A phenylalanine, its ring carried on a loop next to an asparagine, was the most distinctive residue of the site. The target was a bacterial adenine-specific, site-specific DNA methyltransferase, or possibly one domain of it.

Target sequence: MKLTNEQITCKPFLRWAGGKRWLLKNINSFLPNEFNQYHEPFIGGGAIFFHLQHKNSFISDLNTELIETYQSIKNEIEEVIEHLKTFKNTKEEYYKIRKQNFQSSAKRSARFIYLNQTSFNGIYRVNLSGQYNVPYGYRENYSFDHSNLRQVSQALQNTNISSHDFYDTINNVQKNDLVFLDPPYTVTHNNNGFVQYNQKIFSIEAQYKLAQMINEIREIGAYYILTNAAHPKVKEIFDNGDKMIEISRASLIGGKNAKRGKYEELIITNGLKL

Starting minibinder, 77 residues: MRTMDDVDPDDLQDFIDKLNDGAKKAKKKGLSKKDADKVMMKLVKQFIKEQSKKGPFSLSDAEIDSYRDFFMDLVNR

Backbone model:
């Protein structure tokens, strides 16, 4: 029997930048034959995490609102769903809810999901004061998939969920673990226009710090898979002798009508099956 | 140079509302894809003009394509 019935599978519940559909189709070919624990310190929308659903997982992100939402879905899913049911998909309600600073974690998490799914483009973006500023998206027919949210909650039960810097993940990494690293890309002079983070851009200094973390992962005897832009500087920073794979794909920057981008995808890993 | 990161949230909200209104009009009139794109580009150019009054301002091609996709999705509903 296939394990594809909806009671045991779930999908990402957030719209998040950096779609990895091409990677999802091929991820199994990049995995080591076996690994112990799973770590994803740039969880974002969780596409790879939800695809793998590995036991003993550690997920994290610097975005505290995102992590609170993951934690609320794990620990209080029925309260989150009850609050979501009260939110109407209208322009007026959207801007009312966007302004709210709700007191309970469950209601704040329902607000996060609501804004993500009903906003213009789902990109998490805040102003300098930390206030979410994405306009209403006019997705009039959208409805929330409560069954999927409950399945997401089940998938999270065996998962450690933390809000911390990506490097702090090293404290949990053990020999034969797998660390999946998908940092946000920064194009300082050629803005791709569709990925905005809470005031933080993944800088060149952060790329060097990530390279240092990778060296520690290797020293521990763990595996990693790094995805990044196929930019010459990135290739230089991460040139450590591990397998480096450059993948050409049609650019989806700007959606269906986007022109092909300048940079392709880069995968660096020490766990590739040969 | 000012970019979308520098745009007042109320201005962005107004711009998205105008794109929605324009898309609904284009759909009701049965405009071709080419003519609907002209409506969208007119709205984008007006937005650039308005933002340029607050200092030099530019949009990337990727940003314009994102607004085009949003507009065309609304037209084709």
């Amino acid at each position: 029997m296939k394990l594809t019935n909806e009671q045991i599978t779930c999908k990402p519940f957030l719209r998040w930048a950096g779609g990895k559909r091409w990677l999802l189709k091929n991820i199994n070919s990049f995995l080591p034959n076996e690994f112990n624990q799973y770590h994803e310190p740039f969880i974002g929308g969780g596409a790879i995490f939800f695809h793998l659903q590995h036991k003993n997982s550690f997920i994290s992100d610097l975005n505290t609102e995102l992590i609170e939402t993951y934690q609320s879905i794990k620990n209080e899913i029925e309260e989150v769903i009850e609050h979501l049911k009260t939110f109407k998909n209208t322009k007026e309600e959207y801007y009312k809810i966007r302004k709210q600073n709700f007191q309970s974690s469950a209601k704040r998490s329902a607000r996060f999901i609501y804004l993500n799914q009903t906003s213009f483009n789902g990109i998490y973006r805040v102003n300098l004061s930390g206030q979410y500023n994405v306009p209403y998206g006019y997705r009039e027919n959208y409805s929330f998939d409560h069954s999927n949210l409950r399945q997401v909650s089940q998938a999270l039960q065996n998962t450690n969920i933390s809000s911390h810097d990506f490097y702090d993940t090293i404290n949990n990494v053990q020999k034969n673990d797998l660390v999946f690293l998908d940092p946000p890309y920064t194009v300082t002079h050629n803005n791709n226009g569709f990925v905005q983070y809470n005031q933080k851009i993944f800088s060149i200094e952060a790329q060097y710090k990530l390279a240092q973390m990778i060296n520690e992962i290797r020293e521990i005897g763990a595996y990693y898979i790094l995805t990044n832009a196929a930019h010459p500087k990135v290739k230089e920073i991460f040139d450590n002798g591990d397998k480096m794979i450059e993948i050409s794909r049609a650019s989806l920057i700007g959606g269906k009508n986007a022109k092909r981008g300048k940079y392709e995808e880069l995968i660096i890993t020490n766990g590739l099956k040969l | 140079m000012r970019t979308m990161d520098d745009v007042d949230p109320d201005d962005l909200q107004d711009f998205i509302d105008k794109l929605n209104d324009g898309a609904k009009k284009a759909k009701k009139k049965g405009l071709s894809k080419k003519d609907a794109d002209k409506v969208m580009m007119k709205l984008v150019k007006q937005f650039i003009k308005e933002q340029s009054k607050k200092g030099p301002f530019s949009l990337s091609d990727a940003e314009i394509d994102s607004y085009r996709d949003f507009f065309m999705d609304l037209v084709n509903r």

All structures and outcomes were computed rather than measured, with each effect judged by comparing modelled interfaces. Each variant was built from, and ranked against, the best design so far, called the incumbent. Changes always refer to binder residues.

## Design 1: Q13L/S66W

Binder Q13 lay in helix 1 and S66 in helix 3, and neither had assignable contacts because the starting design could not be placed reliably on the target. With both made larger in hydrophobic surface, predicted binding was reduced. The variant's placement was also uncertain, and neither change could be blamed alone.

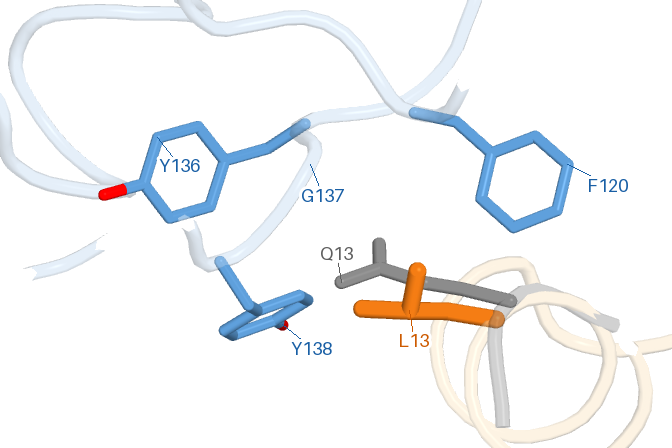
Q13L near target F120 and Y138, with the old binder laid onto the new pose, the old side chain gray, the new one orange and target residues blue. Only one of the repeated predictions is pictured each time, with dashes for its possible hydrogen bonds; some don't hold up in repeat predictions, and the text doesn't count them.

## Design 2: L12I

Binder L12, in helix 1 and without known partners, became its isomer isoleucine. The change was computed to be unfavorable. No dependable pose emerged, although branching next to the backbone generally suits a helix less well.

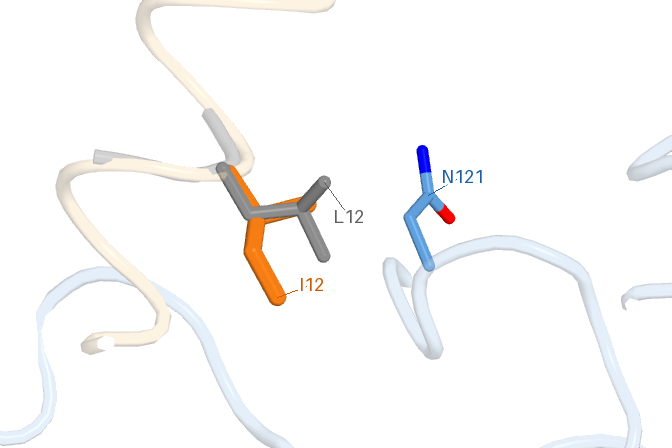
L12I near target N121, with the old binder laid onto the new pose.

## Design 3: N20M

Methionine replaced the polar N20 of binder helix 1, whose contacts were likewise undefined. This was predicted to weaken binding. Without a trustworthy pose, the loss had no structural explanation.

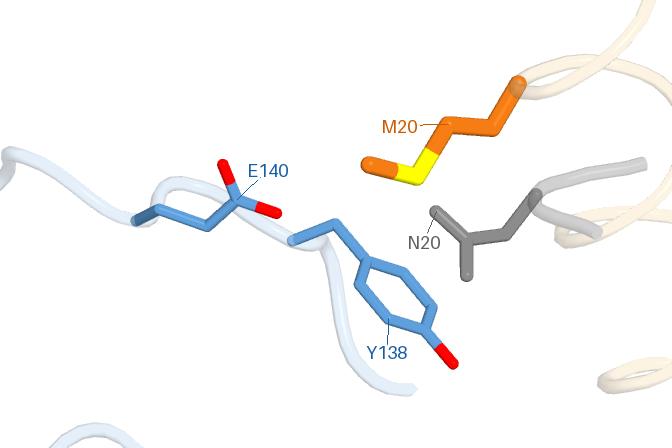
N20M with target Y138 and E140.

## Design 4: F70M

Binder F70, in helix 3 and with no assigned partner, traded its ring for a flexible chain. By the model, the variant was less likely to bind. Its placement stayed unresolved, so any role for the ring was only an inference.

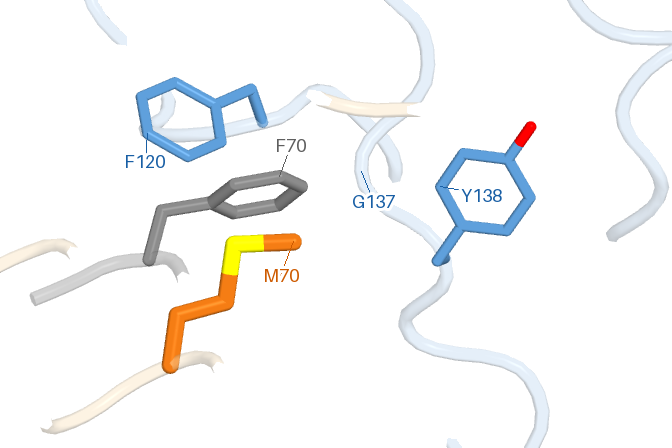
F70M with target F120, G137 and Y138.

## Design 5: D65E

Binder D65, another helix 3 residue of uncertain contacts, grew by a methylene and kept its charge. Predicted binding was essentially unchanged. The pose remained doubtful, and the starting design was still the incumbent.

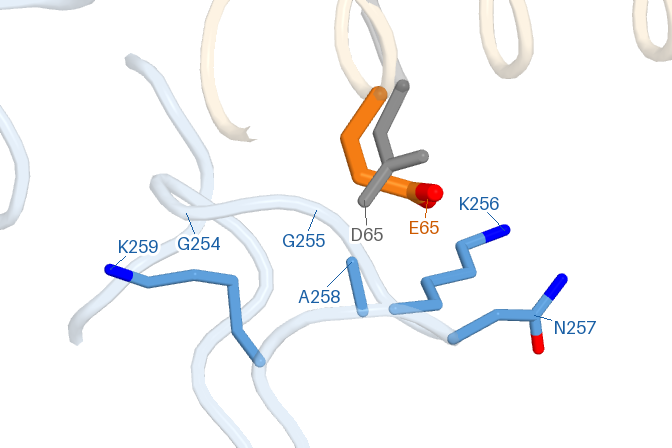
D65E beside target residues G254 to K259.

## Design 6: P9D/S66M

Aspartate replaced binder P9 in helix 1, and methionine replaced S66 in helix 3; neither old residue had defined contacts. Predicted binding was greatly improved, and this design became the incumbent.

The binder now took a definite position. Its D9 lay against target N133 and hydrogen-bonded to it, while its M66 rested on target F120 and N121. Aspartate offers hydrogen-bond acceptors that a proline side chain lacks, and methionine can mold itself to an aromatic ring, perhaps more readily than the bulky tryptophan of design 1. Either change, or both, could have produced the gain.

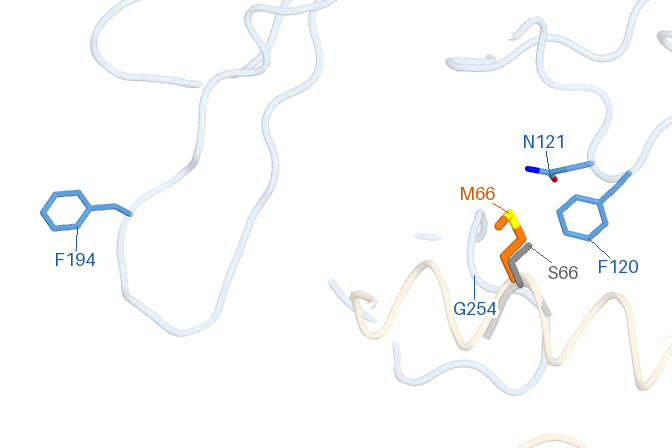
S66M with target F120, N121, F194 and G254.

## Design 7: L12K

In the new incumbent, binder L12 leaned on target P135. Lysine in its place was predicted to destabilize the complex severely. The new positive charge lay near target R125, and the binder shifted, with its D5 gaining a salt bridge to that arginine. Repulsion and the loss of a nonpolar contact probably outweighed the added ion pair.

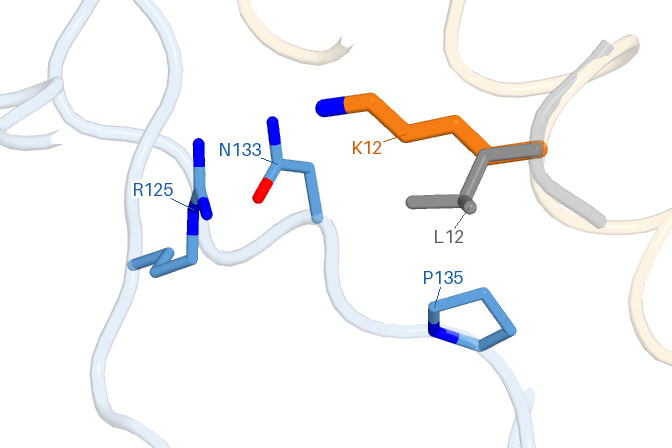
L12K with target R125, N133 and P135.

## Design 8: L12W

The same leucine, in contact with target P135, was changed to tryptophan. This was predicted to strengthen binding greatly, and P9D/L12W/S66M became the incumbent.

The indole spread across target F120, I123, R125, N133, V134 and P135. Elsewhere, binder M4 gained a backbone hydrogen bond to target R125, and binder M66 reached target F194. A broad, uncharged ring plausibly covered a surface that leucine had only begun to fill. That reading also fitted the other substitutions, since isoleucine added no size and lysine brought an unsuitable charge.

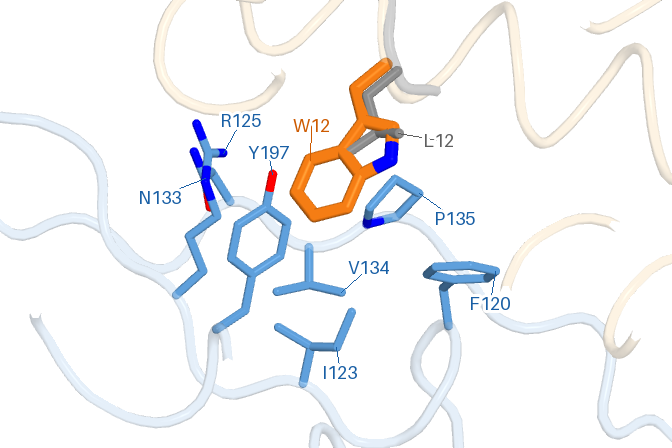
L12W among target F120, I123, R125, N133, V134, P135 and Y197.

## Design 9: S60T

Binder S60, a loop residue that grazed target N192, became threonine. The change was computed to be about neutral and was not kept. Threonine found no consistent partner, suggesting that the serine's faint contact had mattered little.

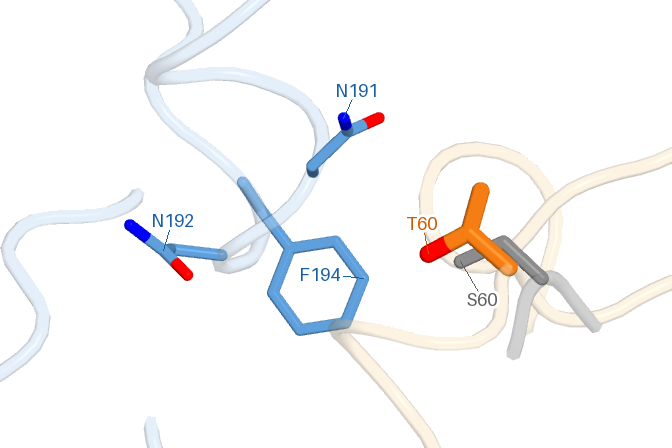
S60T with target N191, N192 and F194.

## Design 10: S60D

Aspartate replaced the same serine at the fringe of target N192. Predicted binding stayed about level, and the incumbent stood. Binder D60 did settle against target N192 and form a hydrogen bond. An exposed polar group gives up bonds to water when it pairs, which may explain why an extra contact brought no clear benefit.

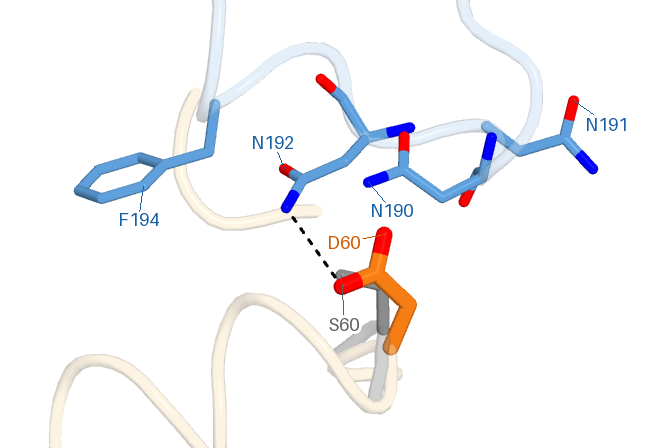
S60D with target N190, N191, N192 and F194.

## Design 11: D17I

Binder D17, in helix 1, formed a salt bridge with target K91 and a hydrogen bond with target Y138. Changing it to isoleucine was computed to be highly unfavorable. The binder could no longer be placed with confidence. Isoleucine can make neither interaction, so the carboxylate had probably helped to fix helix 1 in position.

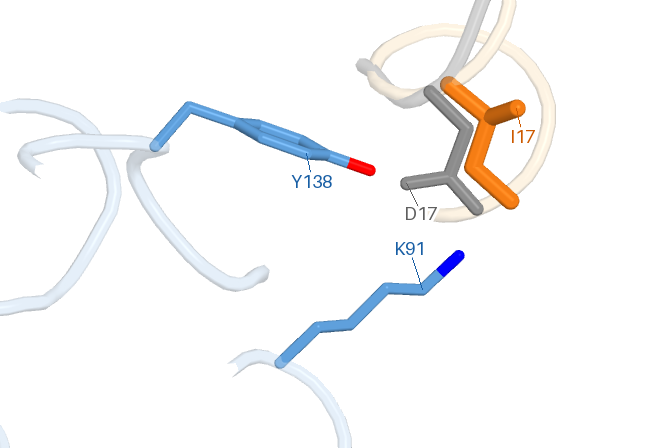
D17I with target K91 and Y138, the variant laid onto the earlier design's pose.

## Design 12: Q13E/I16V

Both changes fell in binder helix 1. Q13 lay against target Y95 and P135 and hydrogen-bonded to target R98, while I16 touched target F120, P135 and Y138. Together the changes left predicted binding much as it was, and they were not carried forward.

Binder E13 kept the packing and made a salt bridge with target R98, and the smaller V16 kept the isoleucine's partners. Both substitutions seemed conservative enough to preserve the interface, although opposing effects could have cancelled.

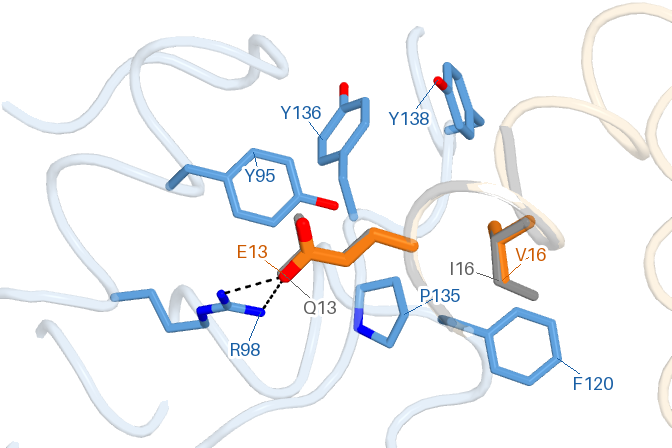
Q13E/I16V with target Y95, R98, F120, P135, Y136 and Y138.

## Design 13: D61K

Binder D61, in helix 3, made only glancing contact with target K262. Reversing its charge was predicted neither to stabilize nor to destabilize the complex appreciably, and the incumbent remained. The lysine merely brushed target A258, so the position was probably too peripheral for charge to count.

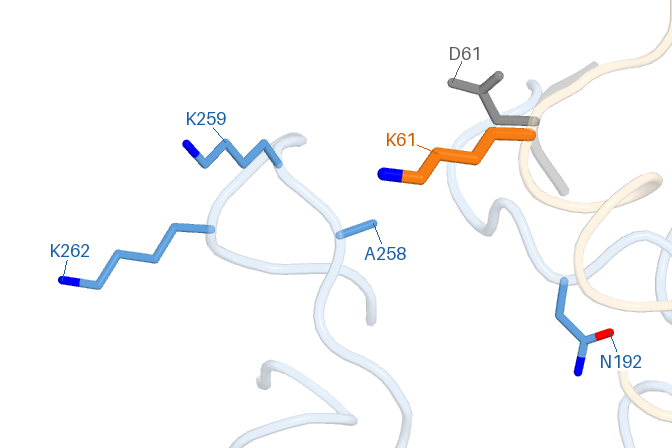
D61K with target N192, A258, K259 and K262.

## Design 14: F70I

Binder F70 sat against target F120 and G137 before being changed to isoleucine. Predicted binding was sharply reduced. Isoleucine still reached target F120 but touched N121 in place of G137. Glycine leaves its backbone open to a flat ring, and a shorter, branched side chain probably could not cover that surface. The earlier loss with methionine was also consistent with a preference for an aromatic residue.

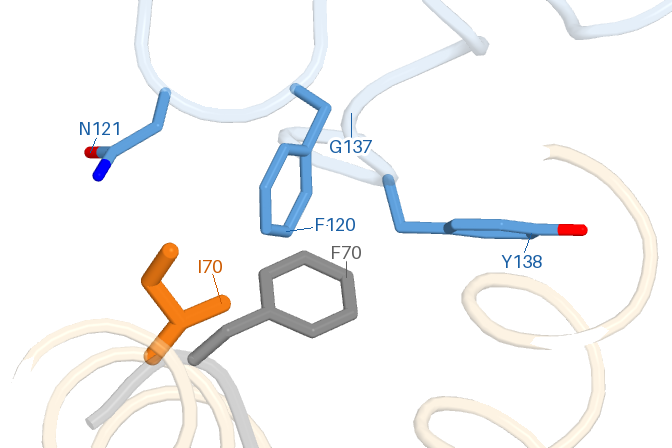
F70I with target F120, N121, G137 and Y138.

## Design 15: D5A/E63Q

Binder D5, in a loop, made a backbone hydrogen bond to target R125, and binder E63, in helix 3, rested on target F194. With both acids replaced, the design was about as likely to bind, by the model, and was not adopted. Alanine preserved the hydrogen bond, which needed no particular side chain. Glutamine held no lasting contact, suggesting that the glutamate's packing had been dispensable.

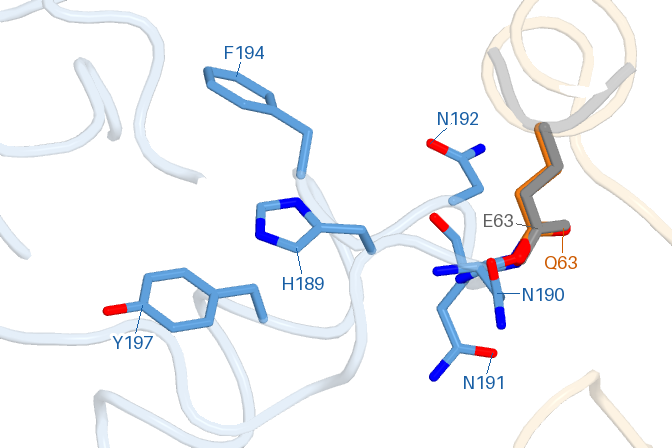
E63Q with target H189, N190, N191, N192, F194 and Y197.

## Design 16: D69K/L74A

In binder helix 3, D69 hydrogen-bonded to the backbone of target G255, and L74 just reached target Y138. The paired change was computed to be roughly neutral, leaving the incumbent in place. Neither new residue engaged the target steadily, and binder W12 lost its contact with target N133. The contacts did not explain why these losses cost so little.

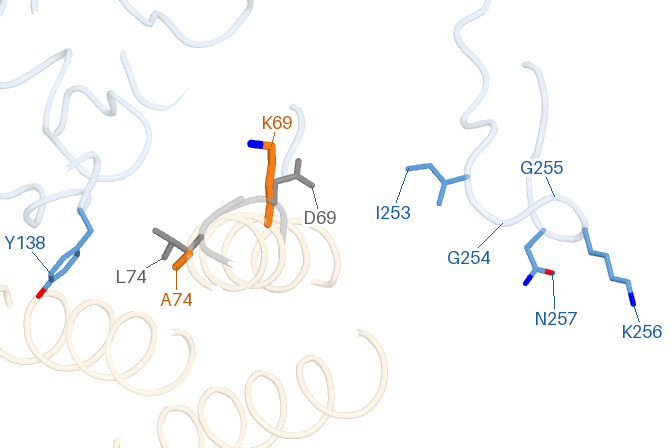
D69K/L74A with target Y138 and I253 to N257.

## Design 17: R77N

Binder R77, at the C terminus, hydrogen-bonded to the backbone of target Y138. With asparagine there, predicted binding was practically unchanged, and the change was not kept. The shorter side chain made no persistent contact, but a bond from a chain end, which is often mobile, may have been worth little.

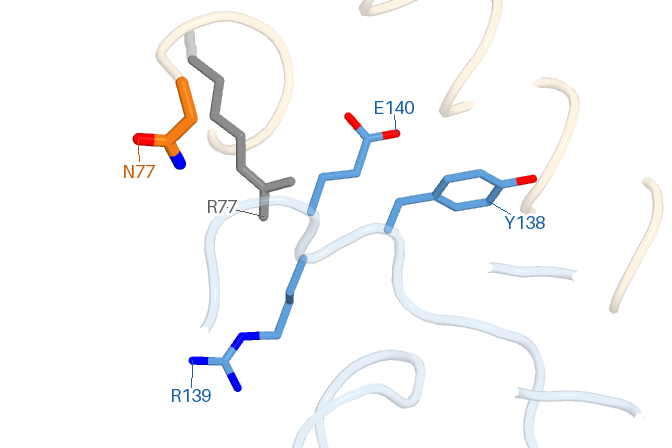
R77N with target Y138, R139 and E140.

## The best design and what the target favored

Design 8, carrying P9D/L12W/S66M, remained the incumbent and the overall best. Its interface was confidently modelled, and its predicted binding was greatly improved over the start.

Final sequence: MRTMDDVDDDDWQDFIDKLNDGAKKAKKKGLSKKDADKVMMKLVKQFIKEQSKKGPFSLSDAEIDMYRDFFMDLVNR

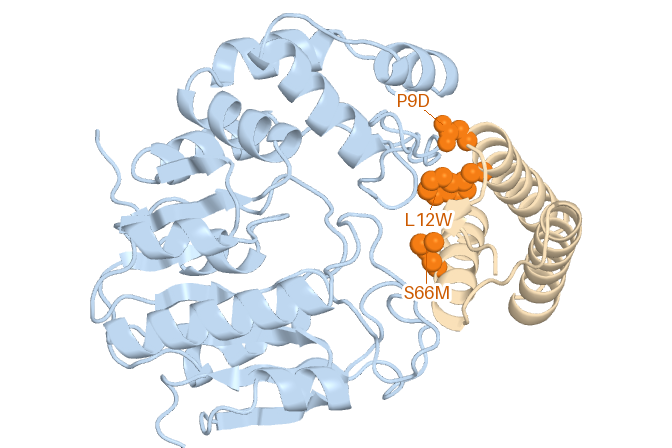
The whole final complex, with the target pale blue, the binder pale orange and the side chains that differ from the start as orange spheres.

The predictions favored a binder that surrounded target F120 with nonpolar side chains from helices 1 and 3. The clearest preferences were for tryptophan at binder position 12, reaching across to target R125 and P135, and phenylalanine at position 70, against target G137. Binder I16, M66 and Y67 completed this cluster, with valine tolerated at position 16 alongside Q13E.

Around that core, the predictions favored aspartate at binder position 17, facing target K91 and Y138, and accepted glutamine or glutamate at position 13, facing target R98. Binder D9 and M66 were supported only as a pair. Positions 5, 60, 61, 63, 69, 74 and 77 of the binder tolerated the changes tried, even when hydrogen bonds came or went. The binder changes most disfavored by the predictions were a positive charge at position 12, a hydrophobic replacement for the acid at 17, and loss of the ring at 70.